Mutating a minibinder against an actinomycete DUF3168 protein

The target was a DUF3168 domain-containing protein from Actinomycetes, possibly just one domain of it.

Target sequence: MSFLPHTELVAIAWLKGVPGIPDGAVGTTLPADSSAWPDGFLQIGVVGGSKHRDVPQHQPVVQVDCWAANPSGAKPPWGKANQLAERICRHCYGGVDDALPVQREVTLPDGYQAARVQSAYVVTEPRRIPSDEARYARYSLDLQLFWVAV

Starting minibinder: SSEAMRRAKALVEQMVRDGDTSEEIAERLIRIALQSPRLSNRAVLYLNMNLAATKDKEVKIALFRITQTIDRAQ

The predicted pose of the binder on its target:
Amino acid sequence: MSFLPHTELVAIAWLKGVPGIPDGAVGTTLPADSSAWPDGFLQIGVVGGSKHRDVPQHQPVVQVDCWAANPSGAKPPWGKANQLAERICRHCYGGVDDALPVQREVTLPDGYQAARVQSAYVVTEPRRIPSDEARYARYSLDLQLFWVAV
Amino acid sequence: SSEAMRRAKALVEQMVRDGDTSEEIAERLIRIALQSPRLSNRAVLYLNMNLAATKDKEVKIALFRITQTIDRAQ
Repeated sequence: MSFLPHTELVAIAWLKGVPGIPDGAVGTTLPADSSAWPDGFLQIGVVGGSKHRDVPQHQPVVQVDCWAANPSGAKPPWGKANQLAERICRHCYGGVDDALPVQREVTLPDGYQAARVQSAYVVTEPRRIPSDEARYARYSLDLQLFWVAV
Repeated sequence: SSEAMRRAKALVEQMVRDGDTSEEIAERLIRIALQSPRLSNRAVLYLNMNLAATKDKEVKIALFRITQTIDRAQ
């Protein structure tokens, strides 16, 4: 018997397919040591959305925090964090050179039903999130996914 | 382009109002995709945004069937 995948699992799997997102750089928990994410990290959390009553489509909204670190610098690497966020935005609009389409089945761990993402929409455009740590930069956006279990 | 996107959205909405089948609408969207994958992606997004926004159960079911038809064609 296969379980229905939860929102975070589907969102992580879909975001891993966005062009230019580093391998292993998508999750719900930011690793404490930035050496674990030298090319950036996408941290996601569910902020809203619900299942339709009349059709089996899920329409969750997730917040995506795009992190970058400059361990040797005194200034936050805002450009790197922004580039991660803009890659997500560009993919949602269907860039002509993207290796994967927006509409795709995502790879999930064994034991879950397959999920197909049908659309992605940037609900809130990326914005800087100030931090007390000068070496870290974070841009945050809200992403809505439209997906079905297969 | 934005003009092509507006036309694709209006076409989908018109075809739904006119009672066209999910297959007919999906076929039209697939033809648009052959011209421009970027236009097809935007048209499917507007389809799903309308699916999310509508409160009419029959329209919602029709829009969902169109998404499923497009999925099978891909």

Every structure and effect described here was computed from models of the binding interface, and none was measured.

The first variant combined L51Q and T67N, and relative to the starting design it was predicted to be a far looser binder. Leu51, on the binder's third helix, had grazed the target loop around His52 and Val55, while Thr67, on its fourth helix, had hydrogen-bonded to the target's Gln118. With amides at both positions, the complex could not be modelled reliably, so neither mutation could be singled out. The starting design remained the incumbent.

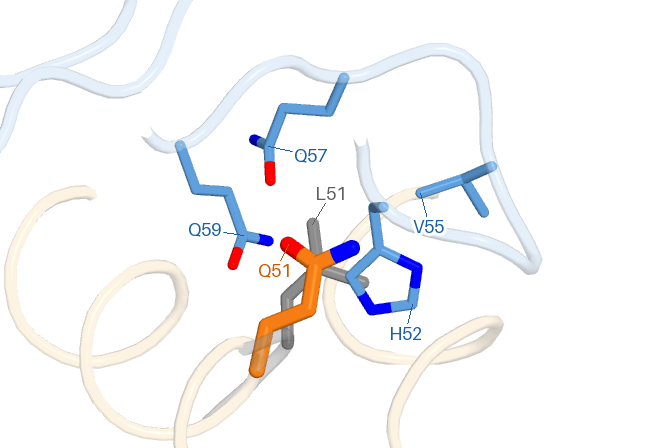
L51Q beside the target's His52, Val55, Gln57 and Gln59, with the old side chain gray, the new one orange and target residues blue. Throughout, dashed lines are the polar contacts of just the one model drawn; the discussion ignores those that don't recur across predictions.

Swapping in N41W and K60Y gave a much weaker binder in the prediction. The binder's Asn41 had rested against the target's Val102 and hydrogen-bonded to Gln103, and its Lys60 had formed a salt bridge with the target's Asp54. Tyrosine cannot supply that positive charge, and tryptophan needs far more room than asparagine. Either could have mattered, but no dependable structure emerged to tell us.

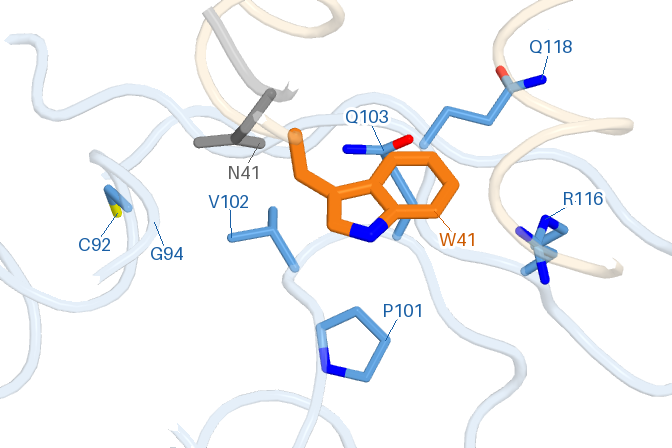
N41W laid onto the earlier design's pose, near the target's Val102, Gln103 and Arg116.

With V44A, N48Y and F64M, the modelled interaction was badly undermined, and the binder's placement became uncertain. Consider what the old side chains had done. Val44 had leaned on the target's Gln103. Asn48 had hydrogen-bonded to the target's Gln57 and Ser119 while lying against Phe146. Phe64 had covered the target's Val55, Pro56, Gln57 and Val148. The variant thus shrank two hydrophobic contacts and put a large ring in a polar site, all at once.

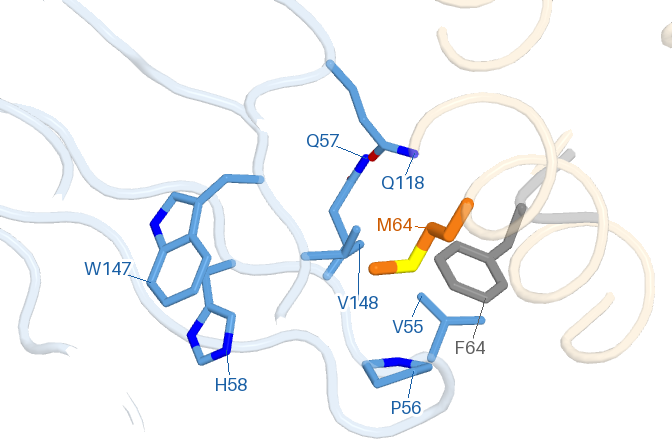
F64M laid onto the earlier design's pose, among the target's Val55, Pro56, Gln57 and Val148.

A52K and A53K, both on the third helix, were predicted to make the binder far tighter. Ala52 had scarcely reached the target, whereas Lys52 hydrogen-bonded to the target's Gln144 and lay along both that residue and Phe146. Lysine suits such a site, since its hydrocarbon stem can cover a ring while its tip finds a polar partner. Position 53 made no lasting contact before or after, so Lys52 was the likelier contributor, though it was not tested alone.

Nearby, the binder's Val44, Met49 and Leu51 gained contacts with the target's Gln118, Phe146 and Val55, respectively. Hydrogen bonds from the binder's Asn41, Thr67 and Gln74 were lost, apparently at an affordable price. This variant became the incumbent.

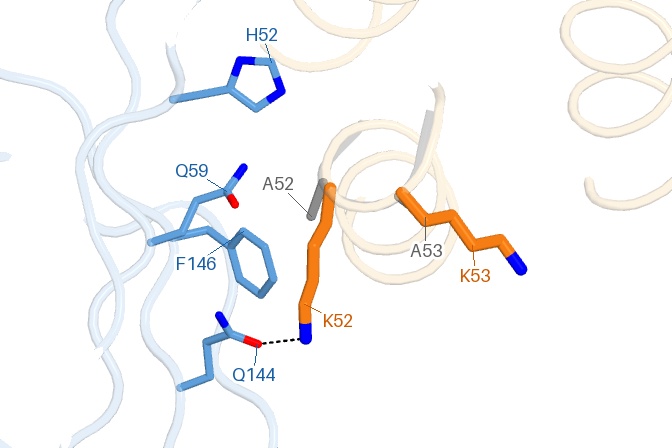
A52K and A53K with the target's His52, Gln59, Gln144 and Phe146.

Introducing N41P and K52Q left a binder expected to be much weaker than the incumbent, with no trustworthy bound structure. The binder's Asn41 had by now only a marginal contact, but proline can disturb a helix. Glutamine at 52 was shorter than lysine and uncharged, and may not have reproduced its fit against the target's Gln144 and Phe146.

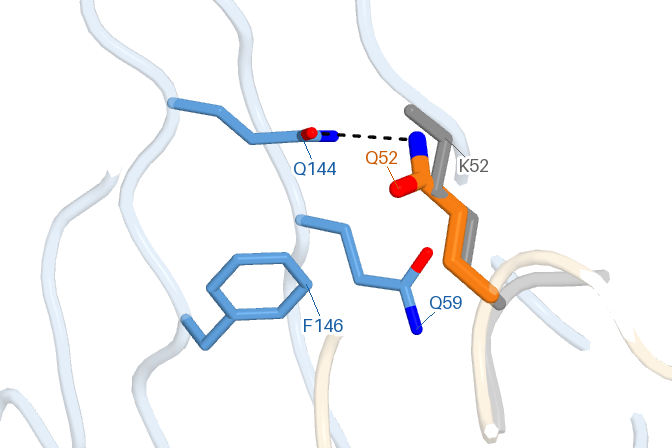
K52Q facing the target's Gln59, Gln144 and Phe146.

Q74E alone severely undermined the predicted interaction. Gln74, the binder's C-terminal residue, had only brushed the target's Gln103, yet with glutamate there the complex could no longer be placed with confidence. The mutation added a negative charge with little change in shape, and the contacts did not explain so large an effect.

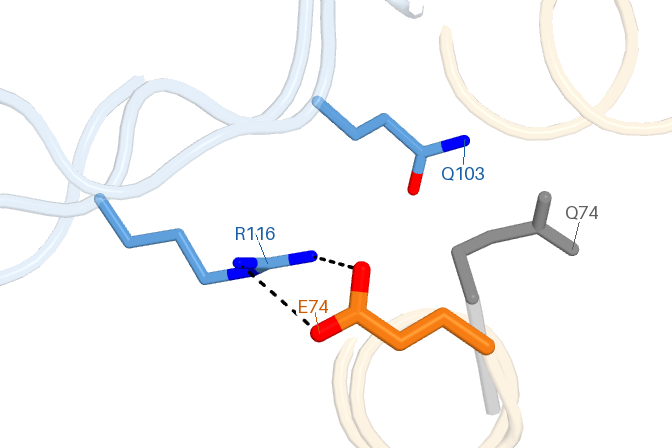
Q74E near the target's Gln103 and Arg116.

R42N, L45P and K52L together made the binder far looser in the model. Asn42 gained a hydrogen bond to the target's Gln103, where arginine had made no stable contact. However, Pro45 met the target's Ser119 in place of Tyr121, and put a proline within the third helix. Leu52 still lay against the target's Gln144 and Phe146 but could not hydrogen-bond. The binder's Leu51 and Lys60 also lost packing against the target's Val55 and Asp54, suggesting a disturbance beyond the mutated sites.

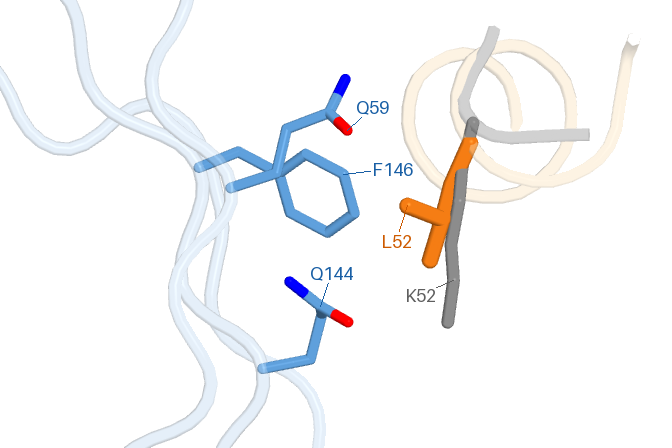
K52L against the target's Gln59, Gln144 and Phe146.

With S40G, R42E and T67I swapped in, the binder came out stronger in the prediction. The contacts offered little explanation. Binder position 40 skimmed the target's Gln103 both before and after, position 67 did the same with Gln118, and position 42 had no persistent partner. None of the three could be credited individually, and all were carried forward in the new incumbent.

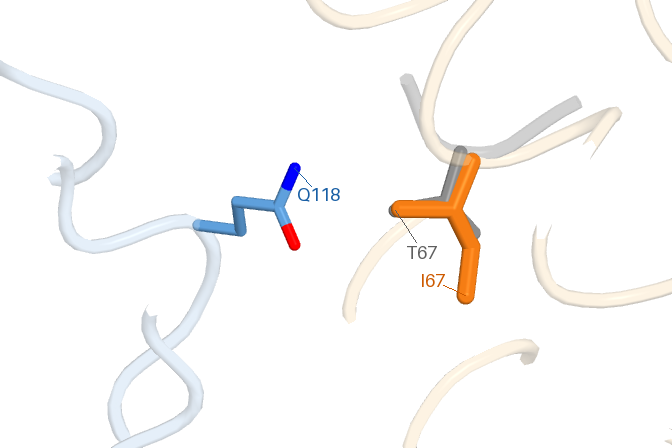
T67I beside the target's Gln118.

F64T greatly undermined the computed interaction, leaving no credible bound arrangement. This time the binder's Phe64 had been changed alone. Its ring had spanned the target's Val55, Pro56 and Gln57 on a loop and Val148 on a strand. Threonine, small and partly polar, presumably could not cover that largely hydrophobic patch.

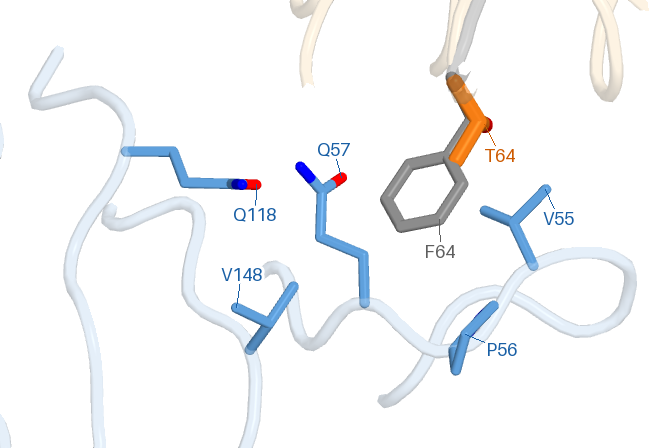
F64T laid onto the earlier design's pose, with the target's Val55, Pro56, Gln57 and Val148.

L45M was predicted to loosen binding greatly relative to the incumbent. On paper it was a conservative mutation: methionine kept leucine's contact with the target's Tyr121 and even reached Tyr93. But the binder's Val44 lost its packing against the target's Gln103, and its Asn48 lost packing against Ser119. One reading is that branched leucine seated the helix in a way the longer, unbranched chain did not.

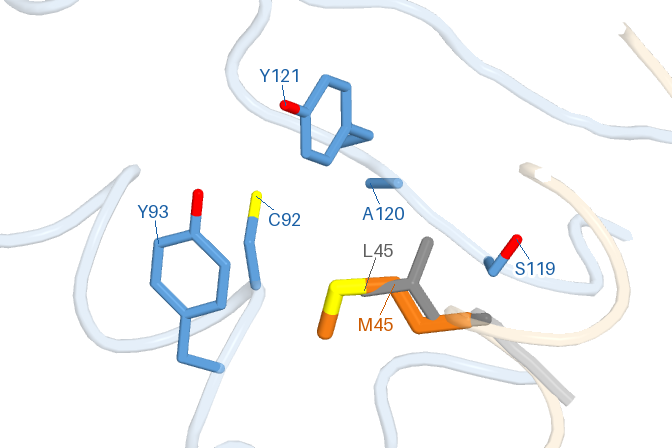
L45M among the target's Tyr93, Ser119 and Tyr121.

Swapping in L51T and D71L produced a much weaker modelled binder. Leu51 had nestled against the target's His52 and Val55, with a backbone hydrogen bond to His52, and threonine traded these for a hydrogen bond to Gln59. On the fourth helix, Asp71 had formed a salt bridge with the target's Arg116 and a hydrogen bond with Gln118. Leucine could only rest against Gln103 and Gln118. The binder's Gln68 lost its own bond to the target's Gln118, and new contacts from the binder's Asn41 evidently did not compensate.

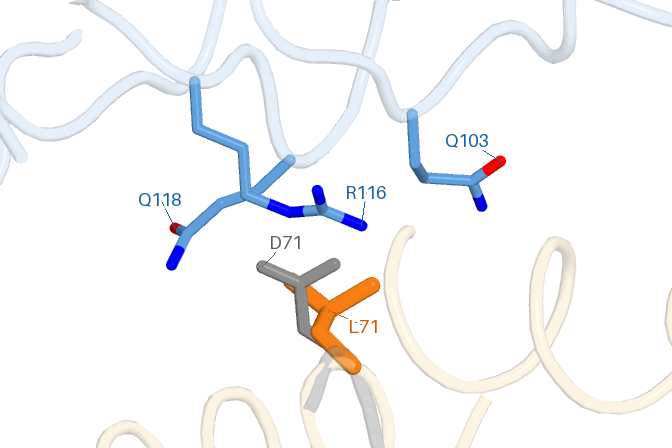
D71L with the target's Gln103, Arg116 and Gln118.

L45Q, on its own, sharply undermined the predicted interaction. The glutamine hydrogen-bonded to the target's backbone at Cys92 and Ala120 and touched Tyr93, but it gave up leucine's contact with Tyr121. Once again the binder's Asn48 lost its packing against the target's Ser119. Added hydrogen bonds seemed a poor exchange for a well-fitting hydrophobic side chain.

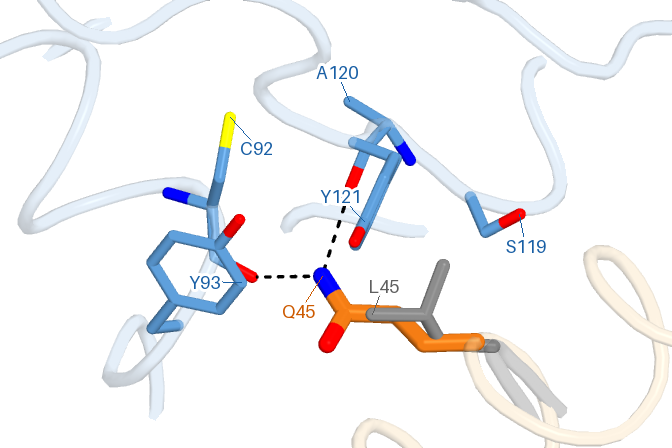
L45Q near the target's Cys92, Tyr93, Ala120 and Tyr121.

V44I, N48Y and K57A were expected to make the binder far looser, and the model found no convincing way to dock it. Isoleucine added bulk where Val44 met the target's Gln103 and Gln118, and alanine removed the lysine that had lain against the target's Asp54. Tyrosine again displaced the compact amide linking the target's Gln57 and Ser119, which made it a reasonable suspect, though not an isolated one.

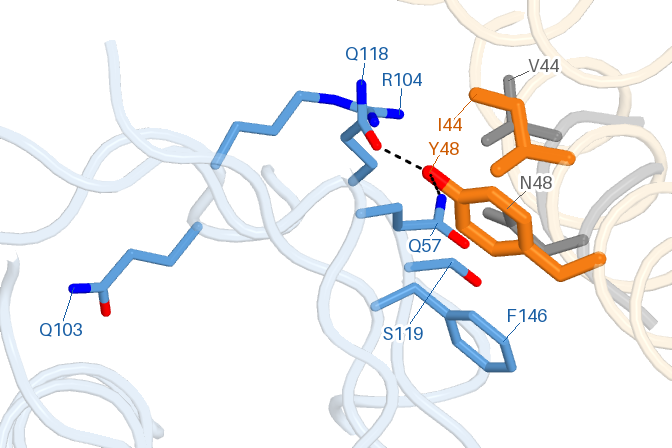
N48Y and V44I with the target's Gln57, Gln103, Gln118, Ser119 and Phe146.

With D18E and L45N, the binder ended up much weaker in the prediction. Position 18, on the binder's first helix, had no regular contact with the target in either form. Asn45 hydrogen-bonded to the target's Ser119 but left Tyr121, and the binder's Val44 and Asn48 lost the same packing as with methionine at 45. The resemblance pointed to the loss of leucine as the likelier cause.

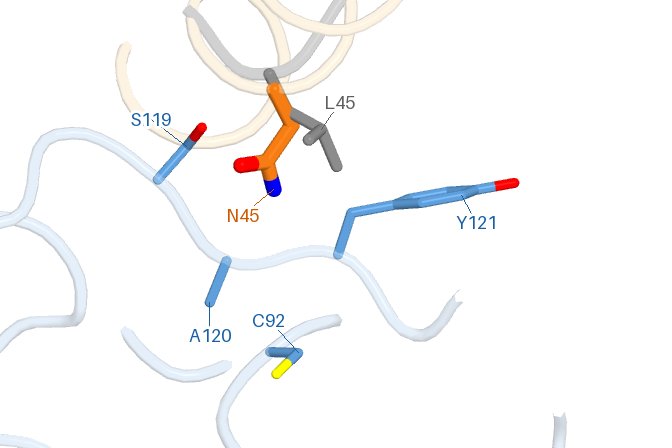
L45N near the target's Ser119, Ala120 and Tyr121.

M49Q, K57A and Q68M together substantially undermined the computed interaction. Met49 had bridged the target's Tyr121 and Phe146, while the more polar glutamine kept only Tyr121. Ala57 hardly reached the target's Asp54, and Met68 could not preserve glutamine's hydrogen bond to the target's Gln118. Each mutation took something away, and their shares could not be separated.

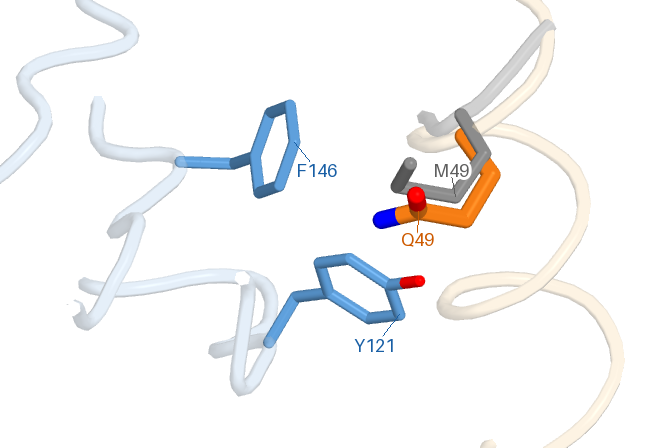
M49Q beside the target's Tyr121 and Phe146.

N48Y, F64N and Q74L made for a far looser predicted binder, with no reliable complex to inspect. The variant replaced the hydrogen-bonding Asn48, put a small polar residue over the patch that Phe64 had covered, and removed the amide through which Gln74 now bonded to the target's Gln103. Given the threonine result, losing the binder's Phe64 might have been enough by itself.

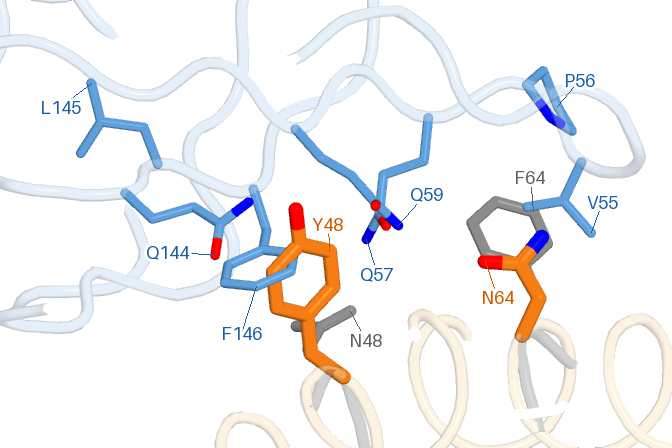
N48Y and F64N laid onto the earlier design's pose, with the target's Val55, Pro56, Gln57 and Phe146.

Swapping in G40L, K57N and Q74M gave a weaker binder in the model. Leu40 only skirted the target's Pro101, and Asn57 retained little of lysine's contact with Asp54. Met74 exchanged a hydrogen bond to the target's Gln103 for packing against Pro101 and Gln103. The binder's Asn41 and Lys52 gained contacts, but its Gln68 lost the bond to the target's Gln118. The polar losses may have outweighed the gains.

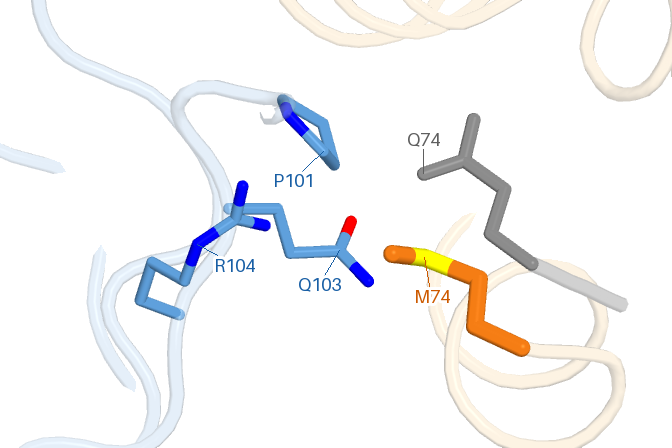
Q74M near the target's Pro101, Gln103 and Arg104.

N41M reinforced the predicted interaction. The binder's Asn41 had hovered near the target's Cys92, Gly94, Val102 and Gln103 without engaging them firmly. Methionine settled against Tyr93, on a target helix, and the binder's Arg38 gained a hydrogen bond to that tyrosine's backbone. A flexible hydrophobic chain plausibly suited the aromatic surface better than a short amide. Here the credit belonged to a single mutation, and the variant became the incumbent.

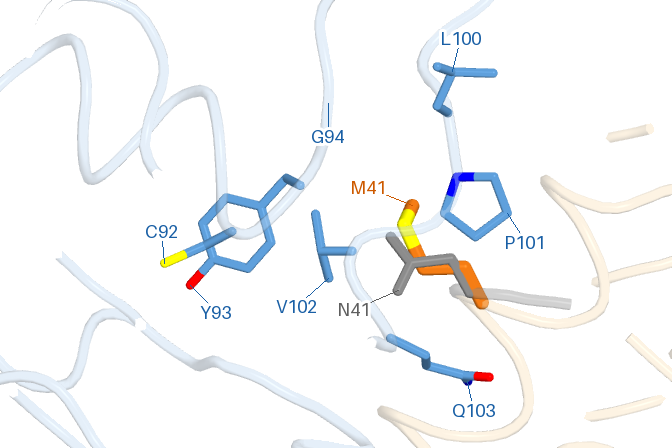
N41M with the target's Cys92, Tyr93, Gly94, Val102 and Gln103.

K57G and I67T were predicted to leave the binder far looser, and its position on the target became unclear. Glycine removed the side chain next to the target's Asp54 and may have destabilized the fourth helix. Position 67, in only light contact with the target's Gln118, reverted to a threonine that earlier incumbents had tolerated. That made glycine the stronger suspect, without proving it responsible.

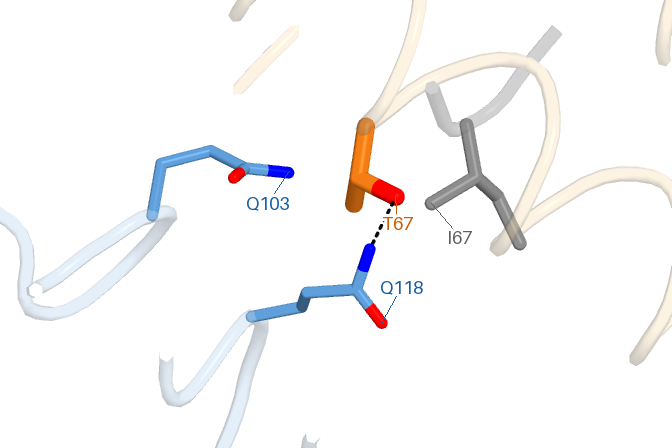
I67T near the target's Gln103 and Gln118.

The best design was therefore the N41M variant, which also carried S40G, R42E, A52K, A53K and T67I. It ranked far above the start, with a confidently predicted interface.

Final sequence: SSEAMRRAKALVEQMVRDGDTSEEIAERLIRIALQSPRLGMEAVLYLNMNLKKTKDKEVKIALFRIIQTIDRAQ

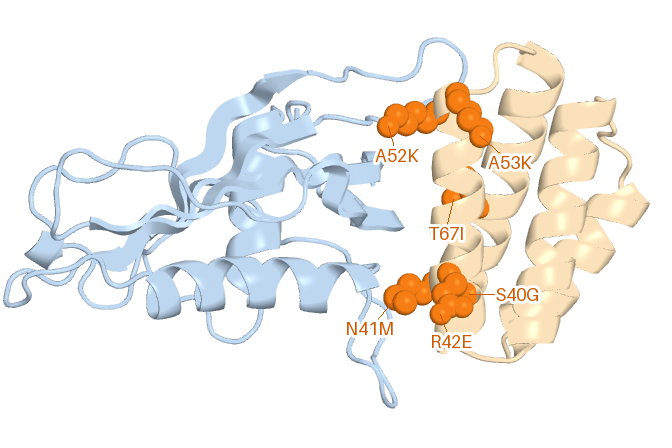
The final complex, with the target pale blue, the binder pale orange and side chains that differ from the start shown as orange spheres.

So what did this target want? The predictions favored a third helix with fitted hydrophobic side chains: Met41 against the target's Tyr93, Leu45 against Tyr93 and Tyr121, Met49 across Tyr121 and Phe146, Val44 against Gln118, and Leu51 by His52 and Val55. Among these sat the binder's Asn48, a compact amide bonding to the target's Gln57 and Ser119, and its Lys52, reaching over Phe146 to Gln144.

On the fourth helix, they favored the large ring of Phe64 over the target's Val55, Pro56 and Val148, flanked by complementary polar residues: Lys57 and Lys60 by the target's Asp54, Asp71 paired with Arg116, and Gln68 bonding to Gln118.

The clearest things to avoid were replacing the binder's Leu45, even with methionine, putting a small polar residue at 64, and placing glutamate at 74. Tyrosine at 48, proline in the third helix and loss of the charged partners also fared badly, though only in combinations. Throughout, the predictions rewarded new contacts mainly when the central packing survived.